# Fitting a minibinder to a clostridial dUTP diphosphatase

This site on dUTP diphosphatase from Clostridia poses a mixed chemical problem. An exposed strand offers backbone hydrogen bonds and hydrophobic side chains, but acidic and basic groups lie close by. A binder must cover the greasy surface while leaving those charges paired or solvated.

Target sequence: MIYFAKMNDKAILPSKRVEDAGYDIYACCDDIAIATGETKLIPTGIASAFSDDYVAIIKERSSLGKLGLGVRGGVIDSGYRGEWKIAMTNHSNQDIVISTKKAIVQCIFVEVPKIKVQEIEYNDLLKIKSERGVGGFGSSGK

Starting minibinder, 87 residues: QRRREEDEDDERRRRINRLLKESGLVKEVEHRHDDDGDDGSPEVRVTDDDDGKTAIFLVDGDGDDEDIVASILRKVRLLRRRRRRRR

This is the structural model for those sequences.
């Protein structure tokens, strides 16, 4: 069960169509101007509650991503009860103004495995079989 | 019937553009829909008559034509104030 609450009567609840993976997240704010290179927090007027088996991941909608609006951060913990505020950076060469009720980003829910974490010495780590080894991006161990 | 709705939408856009240009604050206006696979919230690209700079307004498009025009002009004035302060 995922709960969303409106923190004021102007907020819009997140929603999605059946086949969409992501919930649309709507701005709830006075006009916010974002200049080139600027990062702004966009209020949404919503808060959430959901099982600690999940995390909410904020992602760009493709239309705004094409304009050069990028999301910063975007990990919403299951226990966070505060307002969802979306950090966005304008990487375009044009000022962008976001108005209230605009669908600005999307949110997907991902299962979070409950895995124990244990420290291991690096020399012992290297004994664990790996095809990638210490290889970097675009190379298979080279 | 769909063509009739498209013709009415085109006429509405032309009326809004005319009112915006008559304001003396903008010289070019372009309306677009996003491509997220639905008729999502429109975007409006505006060229400011004062400095020739463009901006993108991410709007929901609700309201009558005069409310939409007033909203866009408020955003133009907001950007003009911010740009002057940054100089």

The binder pairs its third strand with that target strand, flanked by its second helix and an acidic loop. All structures and outcomes here come from computation, not experiment. Each step makes one or more swaps in the parent, the best binder so far.

## The second helix and the paired strand

Step 1. Binder Leu79, in the second helix, rests against target Asp95 and Val97. What does Leu79Arg do?

Prediction: The swap is predicted to be strongly deleterious. No reliable complex emerges, so new contacts are unknown, but a charged side chain is probably poor cover for the target's valine.

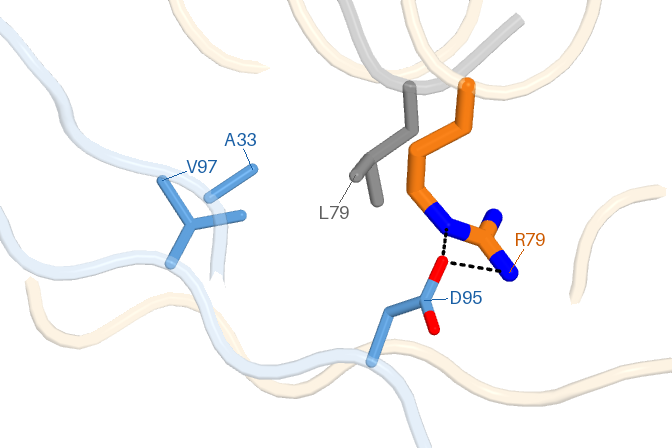
Leu79Arg near target Ala33, Asp95 and Val97, with the old side chain gray, the new one orange and target residues blue. These views use one predicted model apiece and draw its polar contacts as dashes; the text follows the consensus of the predictions, so the two can differ.

Step 2. Binder Glu43, in the second strand, touches target Leu67, while Ile56, in the third, meets target Leu67 and Gln94 and pairs with the target backbone. How does Glu43Lys/Ile56Glu fare?

Prediction: The predicted effect is negative, and the binder cannot be placed with confidence. Putting a carboxylate against a leucine may be costly, though neither swap is isolated.

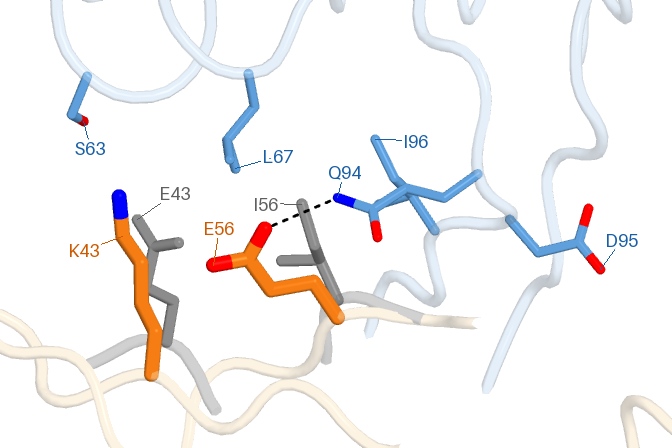
Glu43Lys/Ile56Glu with target Ser63, Leu67, Gln94, Asp95 and Ile96.

Step 3. Binder Thr54, in the third strand, hydrogen-bonds to target Gln94, and Arg83, in the second helix, forms a salt bridge with target Asp95. What follows from Thr54Leu/Arg83Pro?

Prediction: The pair is predicted to be very damaging, leaving no dependable pose. Neither new side chain can make the old polar contact, and proline may also distort the helix.

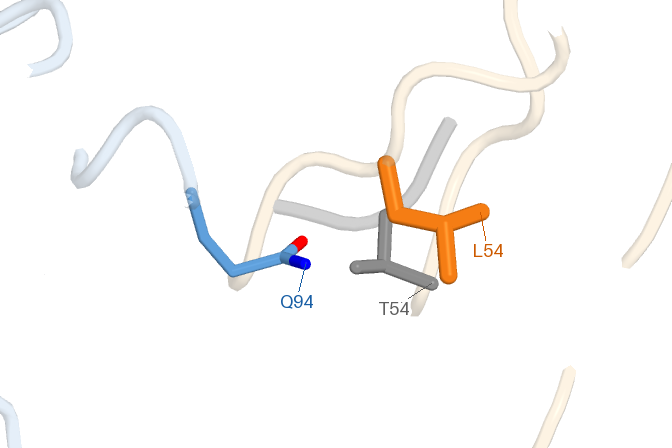
Thr54Leu beside target Gln94.

## The acidic loop and the second strand

Step 4. Binder Asp38, in the acidic loop, only grazes target Arg17. What does Asp38Ala do?

Prediction: This swap is predicted to be beneficial and is carried forward. Alanine brushes target Arg17, Asp24 and Arg61, while binder Arg45 replaces Thr54 as the hydrogen-bond partner of target Gln94. Removing a negative charge near the target's Asp24 may ease repulsion.

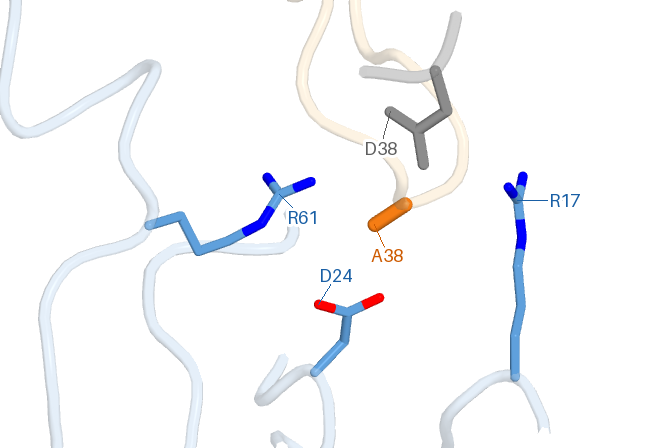
Asp38Ala near target Arg17, Asp24 and Arg61, with the old binder laid onto the new pose.

Step 5. Binder Glu43 lies against target Leu67, and Val59, just past the third strand, skims target Ser99 and Lys102. What about Glu43Ile/Val59Phe?

Prediction: Together they are predicted to boost binding greatly, and both join the parent. Each position keeps its neighbors, and binder Thr54 regains its hydrogen bond to target Gln94. Isoleucine plausibly suits a leucine better than glutamate does, but the credit cannot be divided between the swaps.

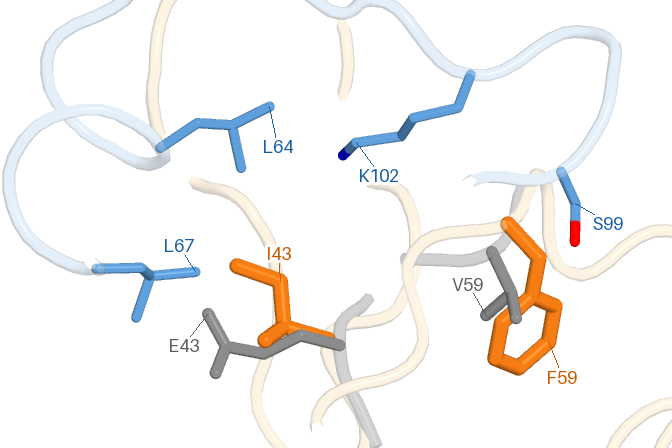
Glu43Ile/Val59Phe with target Leu64, Leu67, Ser99 and Lys102.

## Along the target strand and the loop beyond it

Step 6. Binder Thr54 touches and hydrogen-bonds to target Gln94, while Leu79 covers target Asp95 and Val97. How does Thr54Ile/Leu79Arg compare with the parent?

Prediction: It is predicted to be highly harmful. Isoleucine keeps the contact without the hydrogen bond. Arg79 pairs with target Asp95, but binder Arg83 loses its own bridge there, so the new ion pair may merely replace an old one.

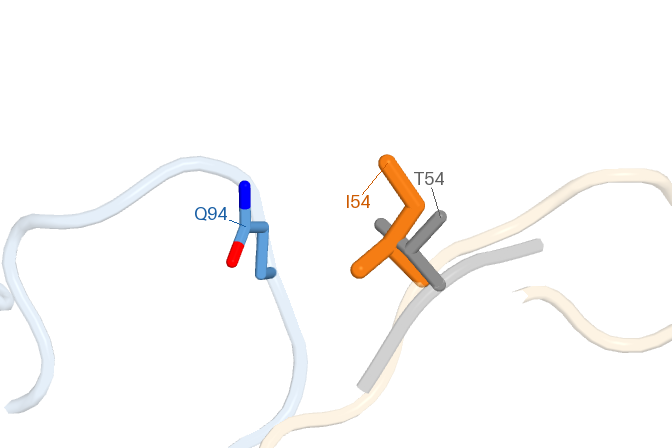
Thr54Ile next to target Gln94.

Step 7. Binder Ser41, in the second strand, hydrogen-bonds to target Lys102. What is the effect of Ser41Asp?

Prediction: The swap is predicted to diminish binding, although aspartate forms a salt bridge with that lysine. Binder Asp34 and Asp39 already pair with it, so another carboxylate may crowd like charges together.

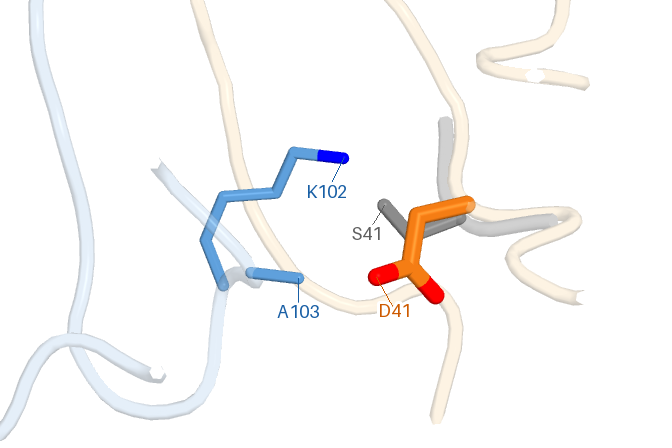
Ser41Asp with target Lys102 and Ala103.

Step 8. Binder Asp39, in the acidic loop, pairs with target Lys102 and touches Ala103, while binder Leu79 sits on target Asp95 and Val97. What comes of Asp39Val/Leu79Arg?

Prediction: The predicted effect is strongly negative. Valine only brushes target Tyr26, Arg79 bridges to target Asp95, and binder Lys75 loses its polar links to target Asp31 and Ser99. Either swap could account for the decline.

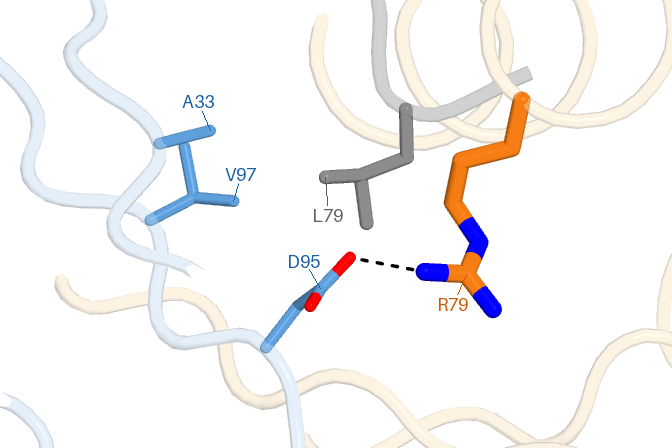
Leu79Arg among target Ala33, Asp95 and Val97.

Step 9. Binder loop residue Asp35 has no lasting target contact in this parent, and Ala55, in the third strand, lies against target Asp95. How does Asp35Gln/Ala55Val fare?

Prediction: The combination is predicted to be severely deleterious. Glutamine finds no partner and valine keeps alanine's, but the binder's second helix loses contacts with target Ala33, Val97 and Ser99. Added bulk at position 55 might displace that helix.

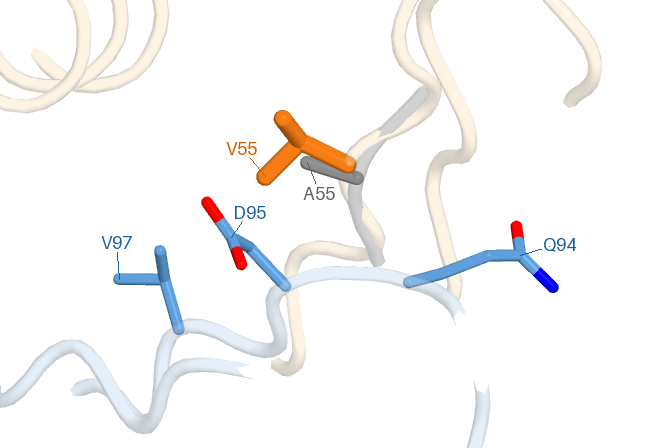
Ala55Val with target Gln94, Asp95 and Val97.

Step 10. Binder Leu79 still covers target Asp95 and Val97. What does Leu79Arg do alone in the current parent?

Prediction: It is predicted to be very damaging here too. Arginine bridges to target Asp95 but leaves Val97, and target Asp31 trades its bridge with binder Lys75 for bonds to binder Ser71 and Arg74. The new polar contacts apparently cannot repay the lost hydrophobic packing.

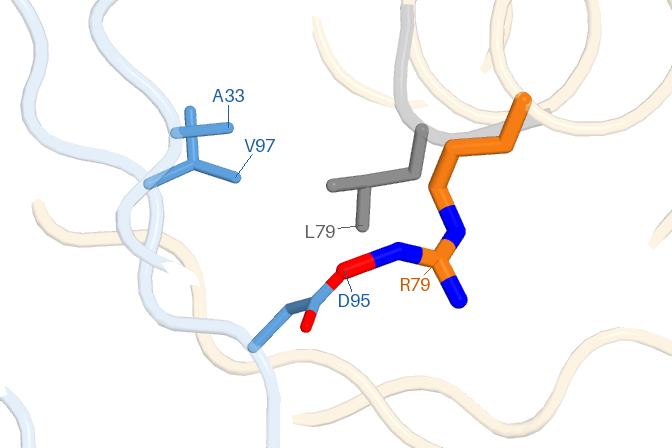
Leu79Arg beside target Ala33, Asp95 and Val97.

Step 11. Binder Thr54 both contacts and hydrogen-bonds to target Gln94. What happens with Thr54Ile by itself?

Prediction: It is predicted to diminish binding sharply. Isoleucine still touches the glutamine, and only the hydrogen bond disappears. Both side chains are beta-branched, which points to threonine's hydroxyl as the useful feature. When that bond lapses in step 4, binder Arg45 supplies a replacement.

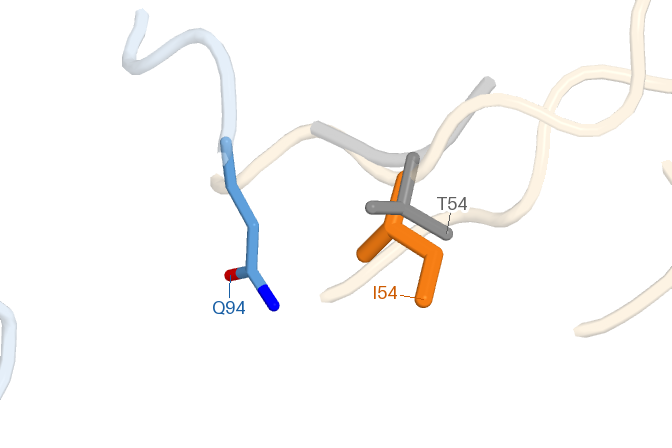
Thr54Ile alongside target Gln94.

Step 12. Binder Glu8, in the first helix, makes no consistent target contact, whereas Thr54 bonds to target Gln94. What does Glu8Arg/Thr54Ile do?

Prediction: The pair is predicted to be markedly harmful. Arg8 gains no partner, and Ile54 only skims target Gln94 and Asp95. Given step 11, losing threonine is probably explanation enough.

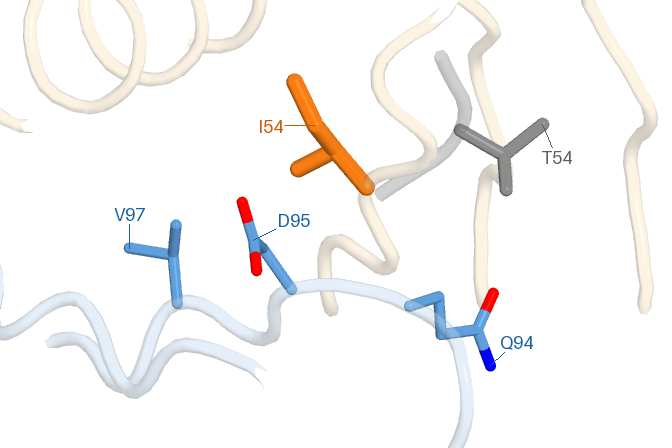
Thr54Ile with target Gln94, Asp95 and Val97.

## The flanks of the strand pairing

Step 13. Binder Ile43 rests on Leu67, in a target helix. How does Ile43Tyr fare?

Prediction: The predicted effect is negative, and large. Tyrosine still meets the leucine, but binder Asp34 loses its salt bridges to target Arg61 and Lys102. Binder Asp36 also slips off that arginine, while Asp39 gains a backbone hydrogen bond to it. The larger ring may push the neighboring strand and loop out of place.

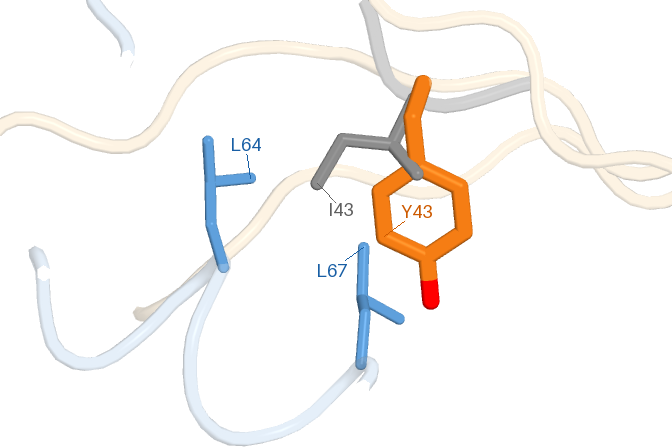
Ile43Tyr near target Leu64 and Leu67.

Step 14. Binder Lys75, in the second helix, engages target Asp31 through a salt bridge, Ser99 through a hydrogen bond and Val97 through packing. What follows from Lys75Glu?

Prediction: The reversal is predicted to be deleterious. Glutamate keeps the packing but loses both polar bonds and sits near the like charge of target Asp31. Binder Ser71 and Arg74 take up that aspartate, perhaps softening the penalty.

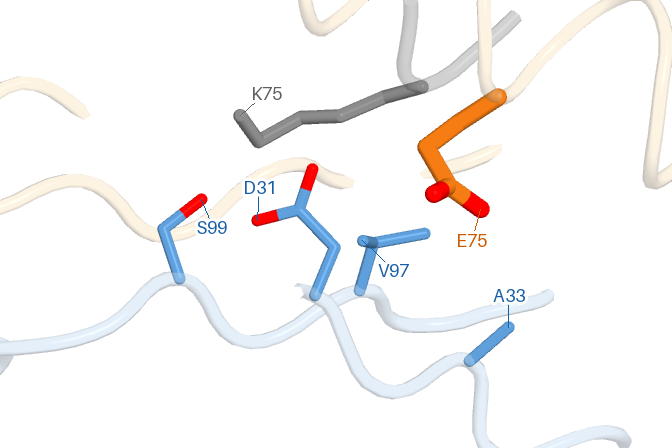
Lys75Glu with target Asp31, Ala33, Val97 and Ser99.

Step 15. Binder Arg83 forms a salt bridge with target Asp95. What does Arg83Tyr do?

Prediction: Tyrosine is predicted to be highly damaging. It makes no stable target contact, and the other contacts stay as they are, suggesting that the ion pair itself matters.

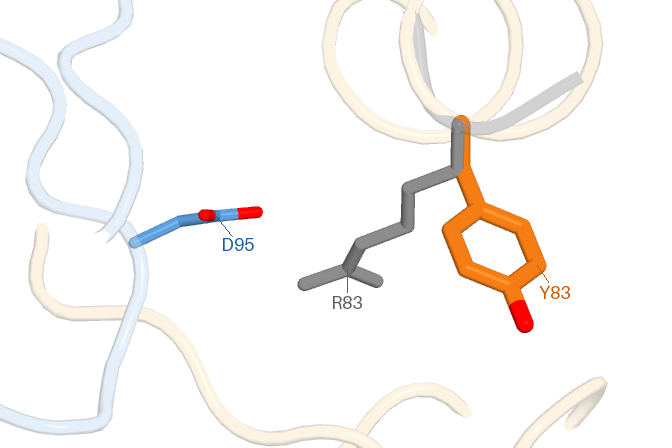
Arg83Tyr beside target Asp95.

Step 16. Binder Ala55 lies against target Asp95. What is the effect of Ala55Val alone?

Prediction: The swap is predicted to be strongly harmful. Valine keeps that contact, but binder Leu79 leaves target Asp95 and Val97, and binder Arg82 leaves target Ala33. A small residue here seems to let the helix settle onto the target.

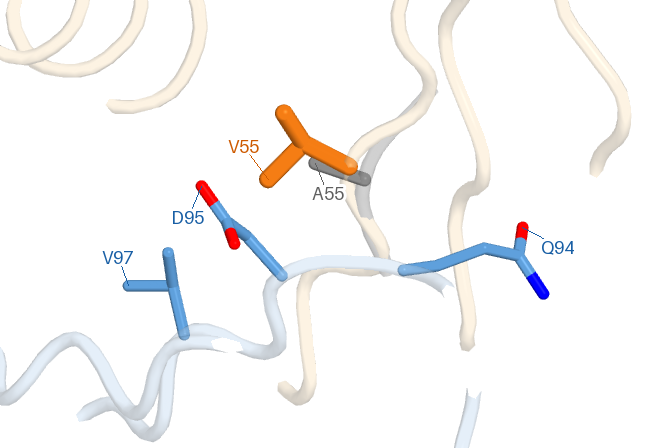
Ala55Val near target Gln94, Asp95 and Val97.

Step 17. Binder Asp39 pairs with target Lys102 and touches Ala103. How does Asp39Val fare on its own?

Prediction: It is predicted to diminish binding substantially. Valine gives up both contacts and merely grazes target Asp24 and Tyr26. Binder Ala38 gains a backbone hydrogen bond to target Asp24, and binder Asp36 loses its packing against target Arg61, so Asp39 probably anchors the loop.

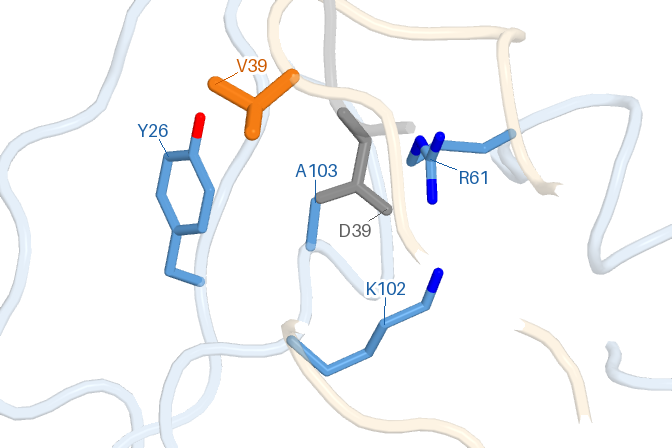
Asp39Val with target Tyr26, Arg61, Lys102 and Ala103.

## The whole interface

The best design is the parent from step 5, carrying Asp38Ala/Glu43Ile/Val59Phe. These swaps together are predicted to be highly advantageous over the start, and the interface is modelled with confidence.

Final sequence: QRRREEDEDDERRRRINRLLKESGLVKEVEHRHDDDGADGSPIVRVTDDDDGKTAIFLFDGDGDDEDIVASILRKVRLLRRRRRRRR

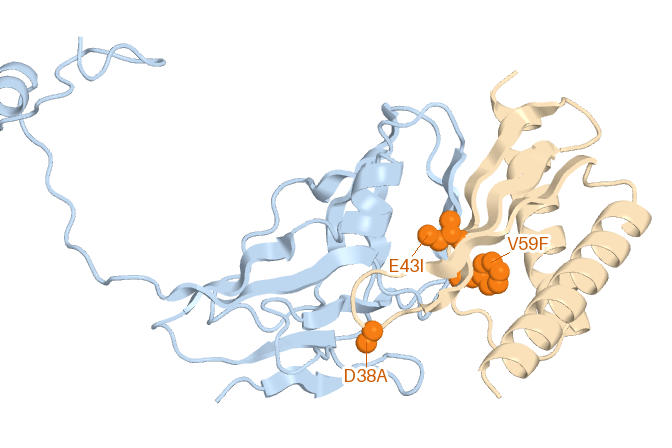
The final complex, with the target pale blue, the binder pale orange and side chains that differ from the start as orange spheres.

The predictions favor a binder whose third strand pairs with the target backbone through Ile56 and Leu58, supported by aliphatic side chains: Leu79 over target Val97 and Ile43 against target Leu67. Binder position 55 does better with a small alanine, and position 54 with threonine's hydroxyl facing target Gln94. Binder Phe59 is retained, though its separate contribution is unknown.

Charge is favored in particular places: binder Lys75 opposite target Asp31, binder Arg83 opposite target Asp95, and binder Asp34 and Asp39 beside target Lys102. The predictions disfavor acids at binder positions 38, 41 and 75, extra bulk at 43 or 55, and hydrophobic replacements at 39, 54 or 83. They also disfavor trading the packing of Leu79 for a salt bridge.